# Mutations in a minibinder against a DUF1840 protein

The target is a DUF1840 domain-containing protein from Pseudomonadota.

Target sequence: MLYTFKSSSSADVLMLGDAAKNLIAIMGKDPTGTQGIVTVEQLPDAITRLRTAIDEDRARQAELERQRSEKDDIADREAGRTGMAAPVGLAQRAWPLLDMLETAHKDAVPVVWGV

Starting binder sequence: SDLEDIFSFLSEEELQQIAYIVKNDNILTLYLSDDVDADKVIKVLKKAFKENGFSPERVRVTKINDSILEIEVR

Backbone model:
Amino acid sequence: MLYTFKSSSSADVLMLGDAAKNLIAIMGKDPTGTQGIVTVEQLPDAITRLRTAIDEDRARQAELERQRSEKDDIADREAGRTGMAAPVGLAQRAWPLLDMLETAHKDAVPVVWGV
Amino acid sequence: SDLEDIFSFLSEEELQQIAYIVKNDNILTLYLSDDVDADKVIKVLKKAFKENGFSPERVRVTKINDSILEIEVR
């Protein structure tokens, strides 16, 4: 199922339900509902939460790569990945929503979904 | 909307190949997940369009690069 994030300052962003629910929860919103809103007053907190999650994910990936060993390389190849267990999609999937939130904040408009 | 309905015909596995979609009017830009074969996704999309009554004259799929597809609905 696709979720559609909307803001008057940006083009719509559509995302798969599981990924969208994860990002909604990160923003401090209820992922179990079909619709929701980040109000103008809530935008700074939502932006901070999402940036923090992205930065923490990037830091974890960098730390894992630094701690990687030859045995870990072999295991990664067997699993078909070099950055094993990397949530490679968090930053990729979160970036368009972060951009929407930041633009909405600059323009003082909310971000909504499921409407 | 009608554009979003196109994706209702894809399986969960097929949808996982798309990281997110940016919609602007009649144009959808599909940002593909990592390690996804763009040409296979195009084939899947065209098959879904045909099987669900979307005329090939009305729906154009363009490969922008190996990670980005564009769907235009005329």

All structures here are predicted, and every binding outcome is computed from their interfaces rather than measured.

## Trial 1: S33M

Binder residue S33 sits in a loop and hydrogen-bonds to target R93. Scoring S33M suggests better binding to the target. The methionine lies against target Q92 and R93, and binder D34 gains a hydrogen bond to Q92. A longer, nonpolar side chain probably covers this surface well enough to outweigh the lost serine bond. S33M enters the parent sequence, the best design so far, on which each new trial builds.

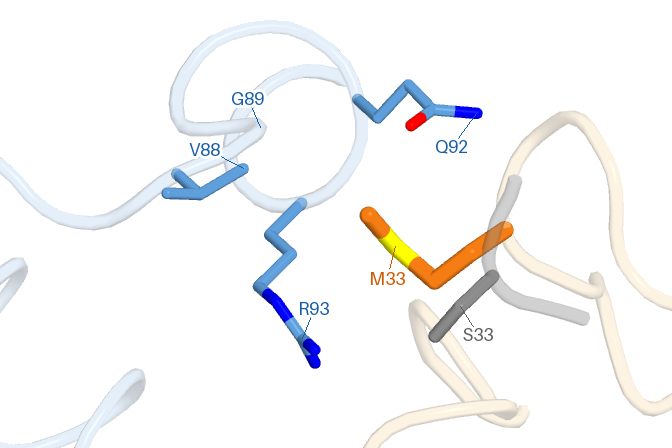
S33M near target V88, Q92 and R93, with the old side chain gray, the new one orange and target residues blue. These views use one predicted model apiece and draw its polar contacts as dashes; the discussion ignores those that don't recur across predictions.

## Trial 2: L45F

L45, in the binder's third helix, has no stable contact with the target. The L45F variant is predicted to perform on par with the parent sequence. The phenylalanine does not engage the target either, which likely explains the result, and the leucine stays.

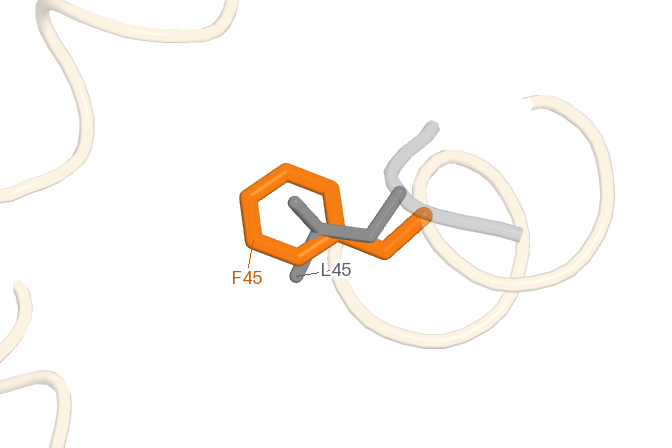
L45F, with no target residue near enough to draw.

## Trial 3: Q16E

Q16, in the binder's second helix, rests against target L16 and hydrogen-bonds to target R93 through both backbone and side chain. What Q16E does, in the prediction, is leave binding about as it was. The glutamate keeps the L16 contact and the backbone bond but loses the side-chain bond, and no salt bridge to R93 replaces it. That side-chain bond seems dispensable. Q16E is not kept.

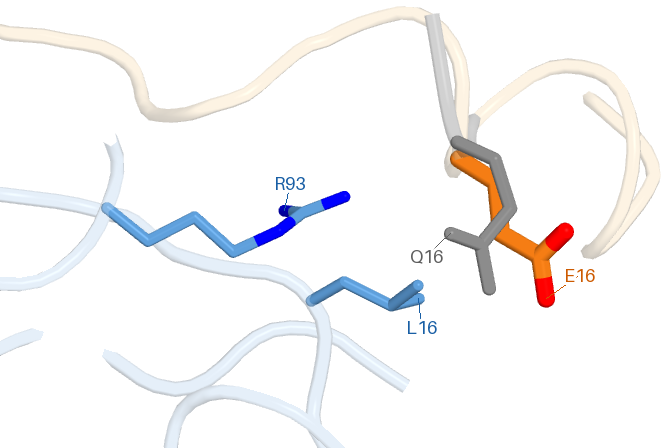
Q16E with target L16 and R93.

## Trial 4: A19L/V22I/N24E

These mutations all lie in the binder's first strand. A19 makes a backbone hydrogen bond to target R93, V22 grazes target A11 and D12, and N24 has no lasting contact. In this model, A19L/V22I/N24E appears to leave the binder better at binding the target.

L19 now nestles against target Q92 and R93, I22 against V13, and E24 against A11. Binder M33 trades target R93 for V88, and the backbone bonds from binder positions 16, 18 and 19 to R93 disappear. Fuller side-chain packing along the strand plausibly more than repays those bonds, though no single mutation can be credited. All three join the parent sequence.

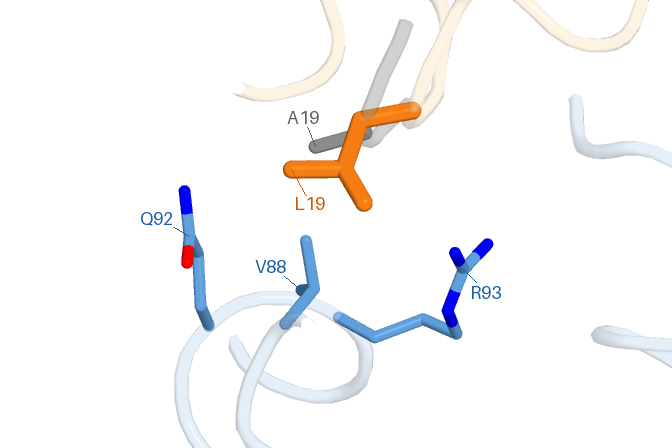
A19L with target V88, Q92 and R93.

## Trial 5: D34P

Binder loop residue D34 only brushes target V88 and Q92. Scoring D34P suggests stronger binding. The proline sits against V88, whose hydrophobic side chain probably favors a nonpolar ring over a carboxylate. Proline also restricts the backbone and may steady the loop. D34P is carried forward.

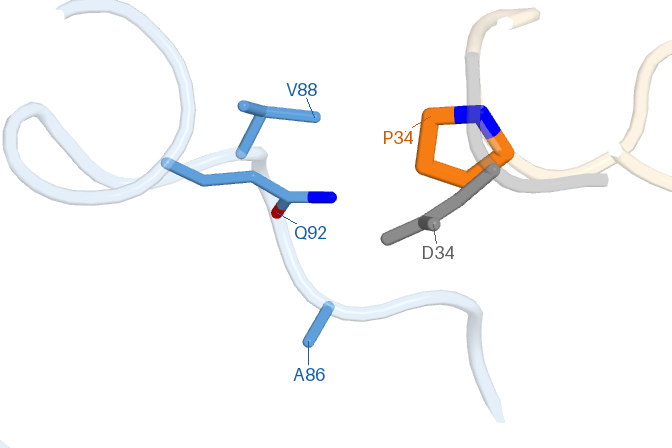
D34P with target A86, V88 and Q92.

## Trial 6: K23R/K43E/K46R

K23, in the binder's first strand, pairs backbone to backbone with target D12 and lies near target K6, another positive charge. K43 and K46, in the third helix, are off the interface. The K23R/K43E/K46R variant is predicted to match the parent sequence. R23 keeps the backbone bond and is no longer close to K6, while E43 and R46 stay out of contact. Easing that repulsion brings no evident benefit here, and the set is dropped.

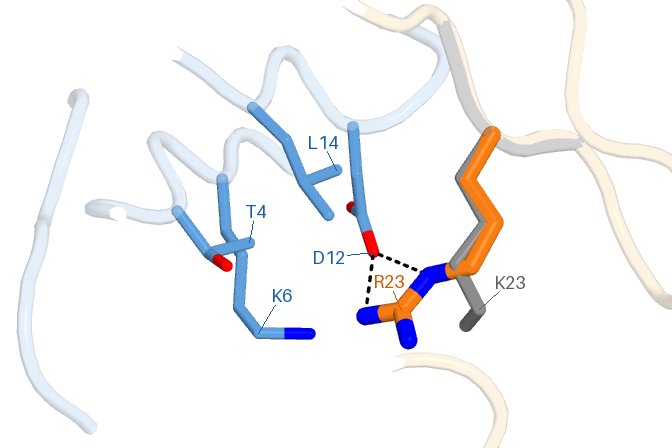
K23R with target T4, K6, D12 and L14.

## Trial 7: K23R/L28F/M33K

Binder K23 bonds to the backbone of target D12 near K6, L28 in the second strand has no regular partner on the target, and M33 leans on target V88. The computed effect of K23R/L28F/M33K is to leave binding much as it was. R23 keeps its backbone bond, F28 skims target L14, and K33 only grazes V88. Binder E4 gains contact with target T4, and binder L19 with V88, so small gains may offset a looser fit at position 33. The parent sequence is unchanged.

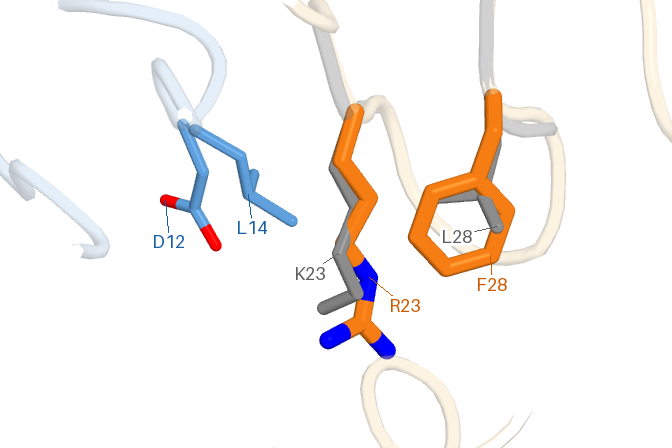
K23R and L28F with target D12 and L14.

## Trial 8: I21W

I21, in the binder's first strand, shares a backbone hydrogen bond with target L14. In this model, I21W appears to leave the binder worse at binding the target. The tryptophan keeps that bond and presses against target L2 and L14, but binder E12 loses its hydrogen bond to the backbone of target M1. The ring may be too bulky for the site, disturbing its surroundings even as it adds contact. The isoleucine stays.

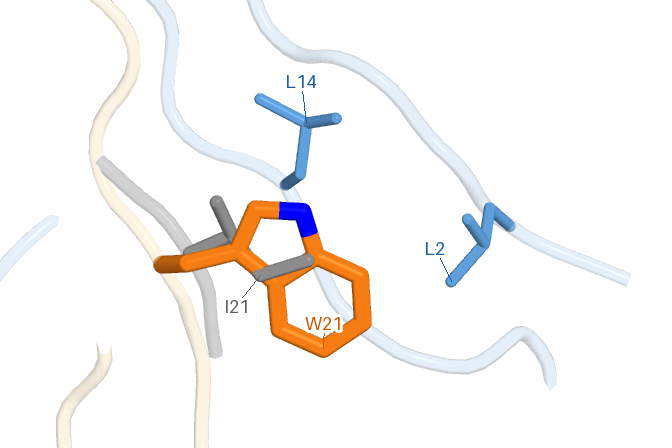
I21W with target L2 and L14.

## Trial 9: E12L/L15Y/K23Y

In the binder's second helix, E12 hydrogen-bonds to the backbone of target M1, and L15 touches target L2 and L16. Binder K23 pairs with target D12. Scoring E12L/L15Y/K23Y suggests poorer binding.

Neither L12 nor Y15 holds a contact, and binder Q16 loses target L16, while Y23 keeps the backbone bond and lies against D12. The likely cause is the second helix losing its grip, although the mutations are not tested separately. None is kept.

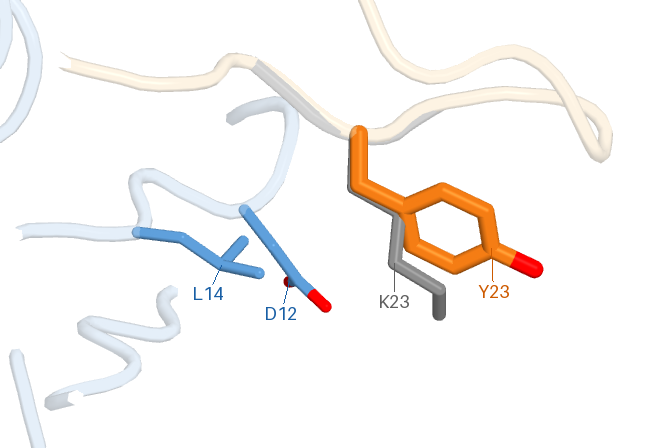
K23Y with target D12 and L14.

## Trial 10: K23R/D35G/A48V

Binder K23 pairs with target D12, loop residue D35 lightly touches target A85, and A48 in the third helix is off the interface. The K23R/D35G/A48V variant is expected to perform on par with the parent sequence. R23 adds packing and a salt bridge with D12 but remains near target K6. G35 and V48 make no stable contact, and binder E12 loses its bond to target M1. These changes may be minor or may cancel, and the set is not adopted.

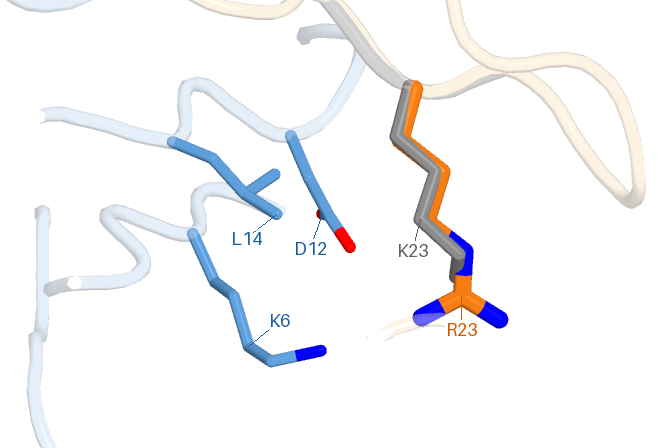
K23R with target K6, D12 and L14.

## Trial 11: L3P/F9Y/R74N

L3 and F9 lie in the binder's first helix and R74 at its C-terminus, all without persistent target contacts. What L3P/F9Y/R74N does, basically, is leave predicted binding as it was. The new residues also stay off the target, which probably explains the result. Binder E4 is no longer near the like charge of target D12, to no apparent advantage. The parent sequence stands.

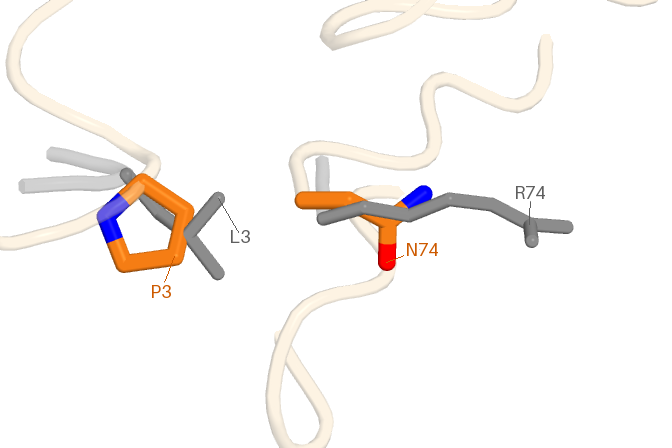
L3P and R74N, with no target residue near enough to draw.

## Trial 12: I21N

Binder I21, whose backbone pairs with target L14, here becomes a small polar residue. In this model, I21N appears to leave the binder far worse at binding the target. The binder takes a different pose, in which N21 touches L14 without the backbone bond. Asparagine favors strands less than the β-branched isoleucine does. Together with I21W, this suggests that the position needs a medium-sized, strand-forming hydrophobic residue. I21N is discarded.

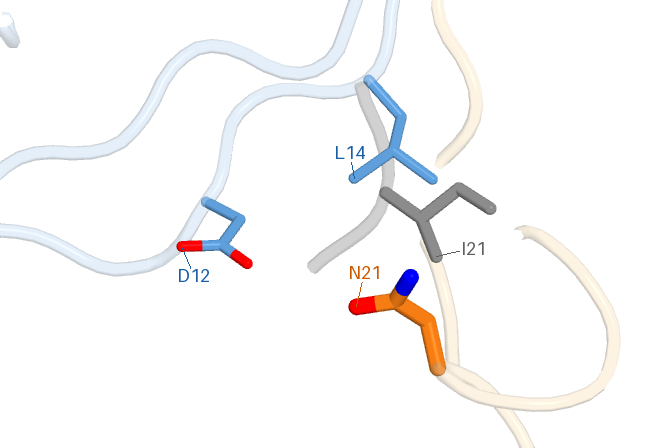
I21N with target D12 and L14, the old binder laid onto the new pose.

## Trial 13: K23R/D35G/K47A

Binder K23 pairs with target D12, D35 brushes target A85, and K47 in the third helix has no lasting contact. Scoring K23R/D35G/K47A suggests essentially unchanged binding. R23 again forms a salt bridge with D12 while staying near target K6, and neither G35 nor A47 engages the target. The light touch on A85 seems to matter little. The mutations are not carried forward.

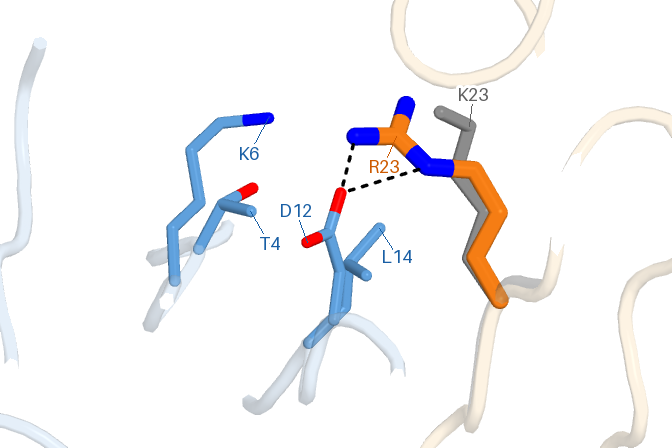
K23R with target T4, K6, D12 and L14.

## Trial 14: K23R

Binder K23, bonded to the backbone of target D12 and close to target K6, is now mutated alone. The K23R variant is predicted to perform about as well as the parent sequence. The arginine keeps the backbone bond and adds packing and a salt bridge with D12, with K6 still nearby. The cost of stripping water from the charges may cancel what the bridge offers. The lysine stays.

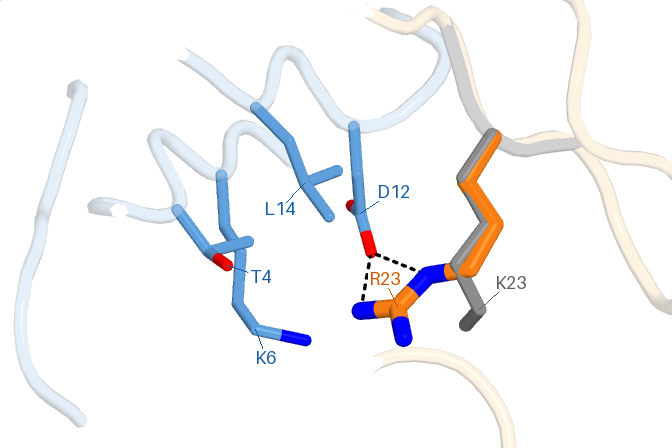
K23R with target T4, K6, D12 and L14.

## Trial 15: E12R

E12R reverses the charge of the binder residue that hydrogen-bonds to the backbone of target M1. Its modelled effect is to leave binding roughly where it was. R12 forms a salt bridge with target D18 instead, binder L19 loses target Q92, and binder K23 is no longer near target K6. One polar contact apparently substitutes for another. E12R is not kept.

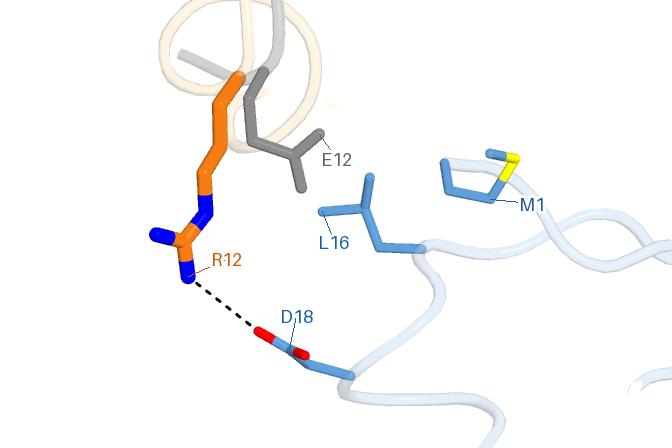
E12R with target M1, L16 and D18.

## Trial 16: M33Y

Binder loop residue M33 rests on target V88. In this model, M33Y appears to leave the binder no better or worse at binding. The tyrosine also lies against V88, as does binder L19. Along with the lysine variant, this suggests that several long side chains with nonpolar surface can serve here. The methionine stays.

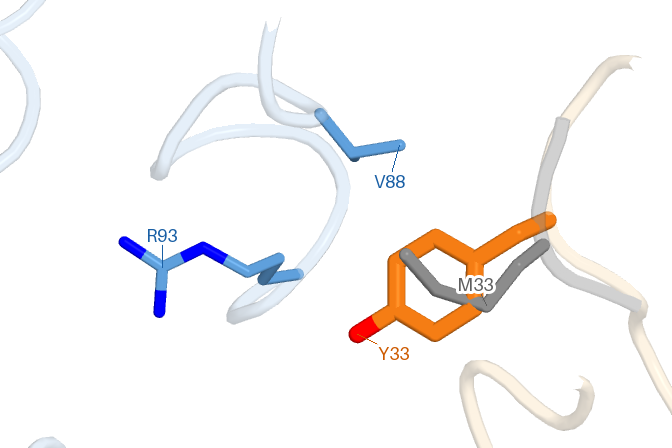
M33Y with target V88 and R93.

## Trial 17: V44T

V44, in the binder's third helix, has no stable target contact. Scoring V44T suggests little change in binding. The threonine is also off the interface, presumably why the added hydroxyl has no clear effect. V44T is not adopted.

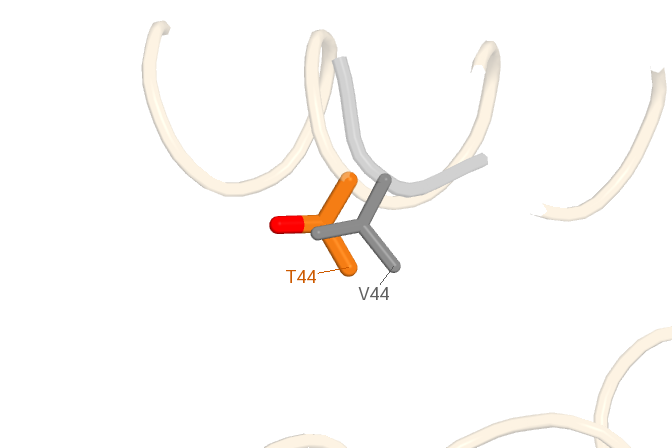
V44T, with no target residue near enough to draw.

## A19L/V22I/N24E/S33M/D34P together

The best design combines the mutations from trials 1, 4 and 5. It is predicted to bind far better than the starting design, and its interface is modelled with confidence.

Final binder sequence: SDLEDIFSFLSEEELQQILYIIKEDNILTLYLMPDVDADKVIKVLKKAFKENGFSPERVRVTKINDSILEIEVR

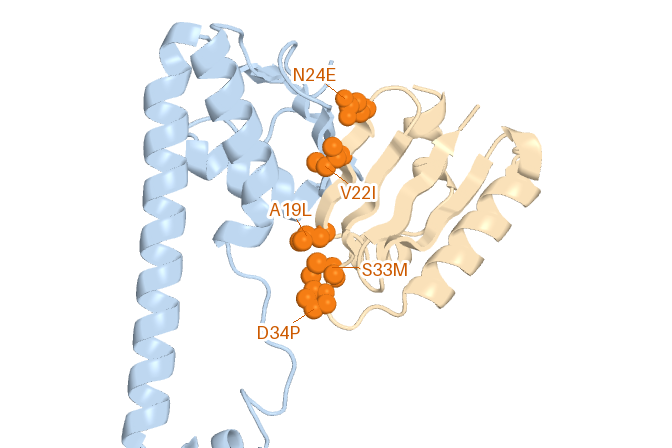
The final complex, with the target pale blue, the binder pale orange and side chains that differ from the start as orange spheres.

## What the predictions favor

The predictions favor a binder strand that pairs with the target's strand, through backbone bonds from binder I21 to target L14 and from binder K23 to target D12. Isoleucine does best among the residues tried at position 21, while position 23 accepts lysine or arginine. Binder L19, I22 and E24 are favored as a group, with L19 against target Q92 and R93 and E24 against target A11. Binder Y20, never varied, meets target P96.

Around this strand, the models favor nonpolar contact. Target V88 suits a large side chain such as methionine or tyrosine at binder position 33, followed by proline at 34. Target L2 and L16 are covered by binder F7, L15 and Q16, and nearby binder position 12 can use either glutamate or arginine to reach a polar partner.

The predictions argue against a very bulky or small polar residue at position 21, and against mutations that cost the second helix its contacts. The added salt bridges and the mutations away from the interface bring no clear gain in predicted binding.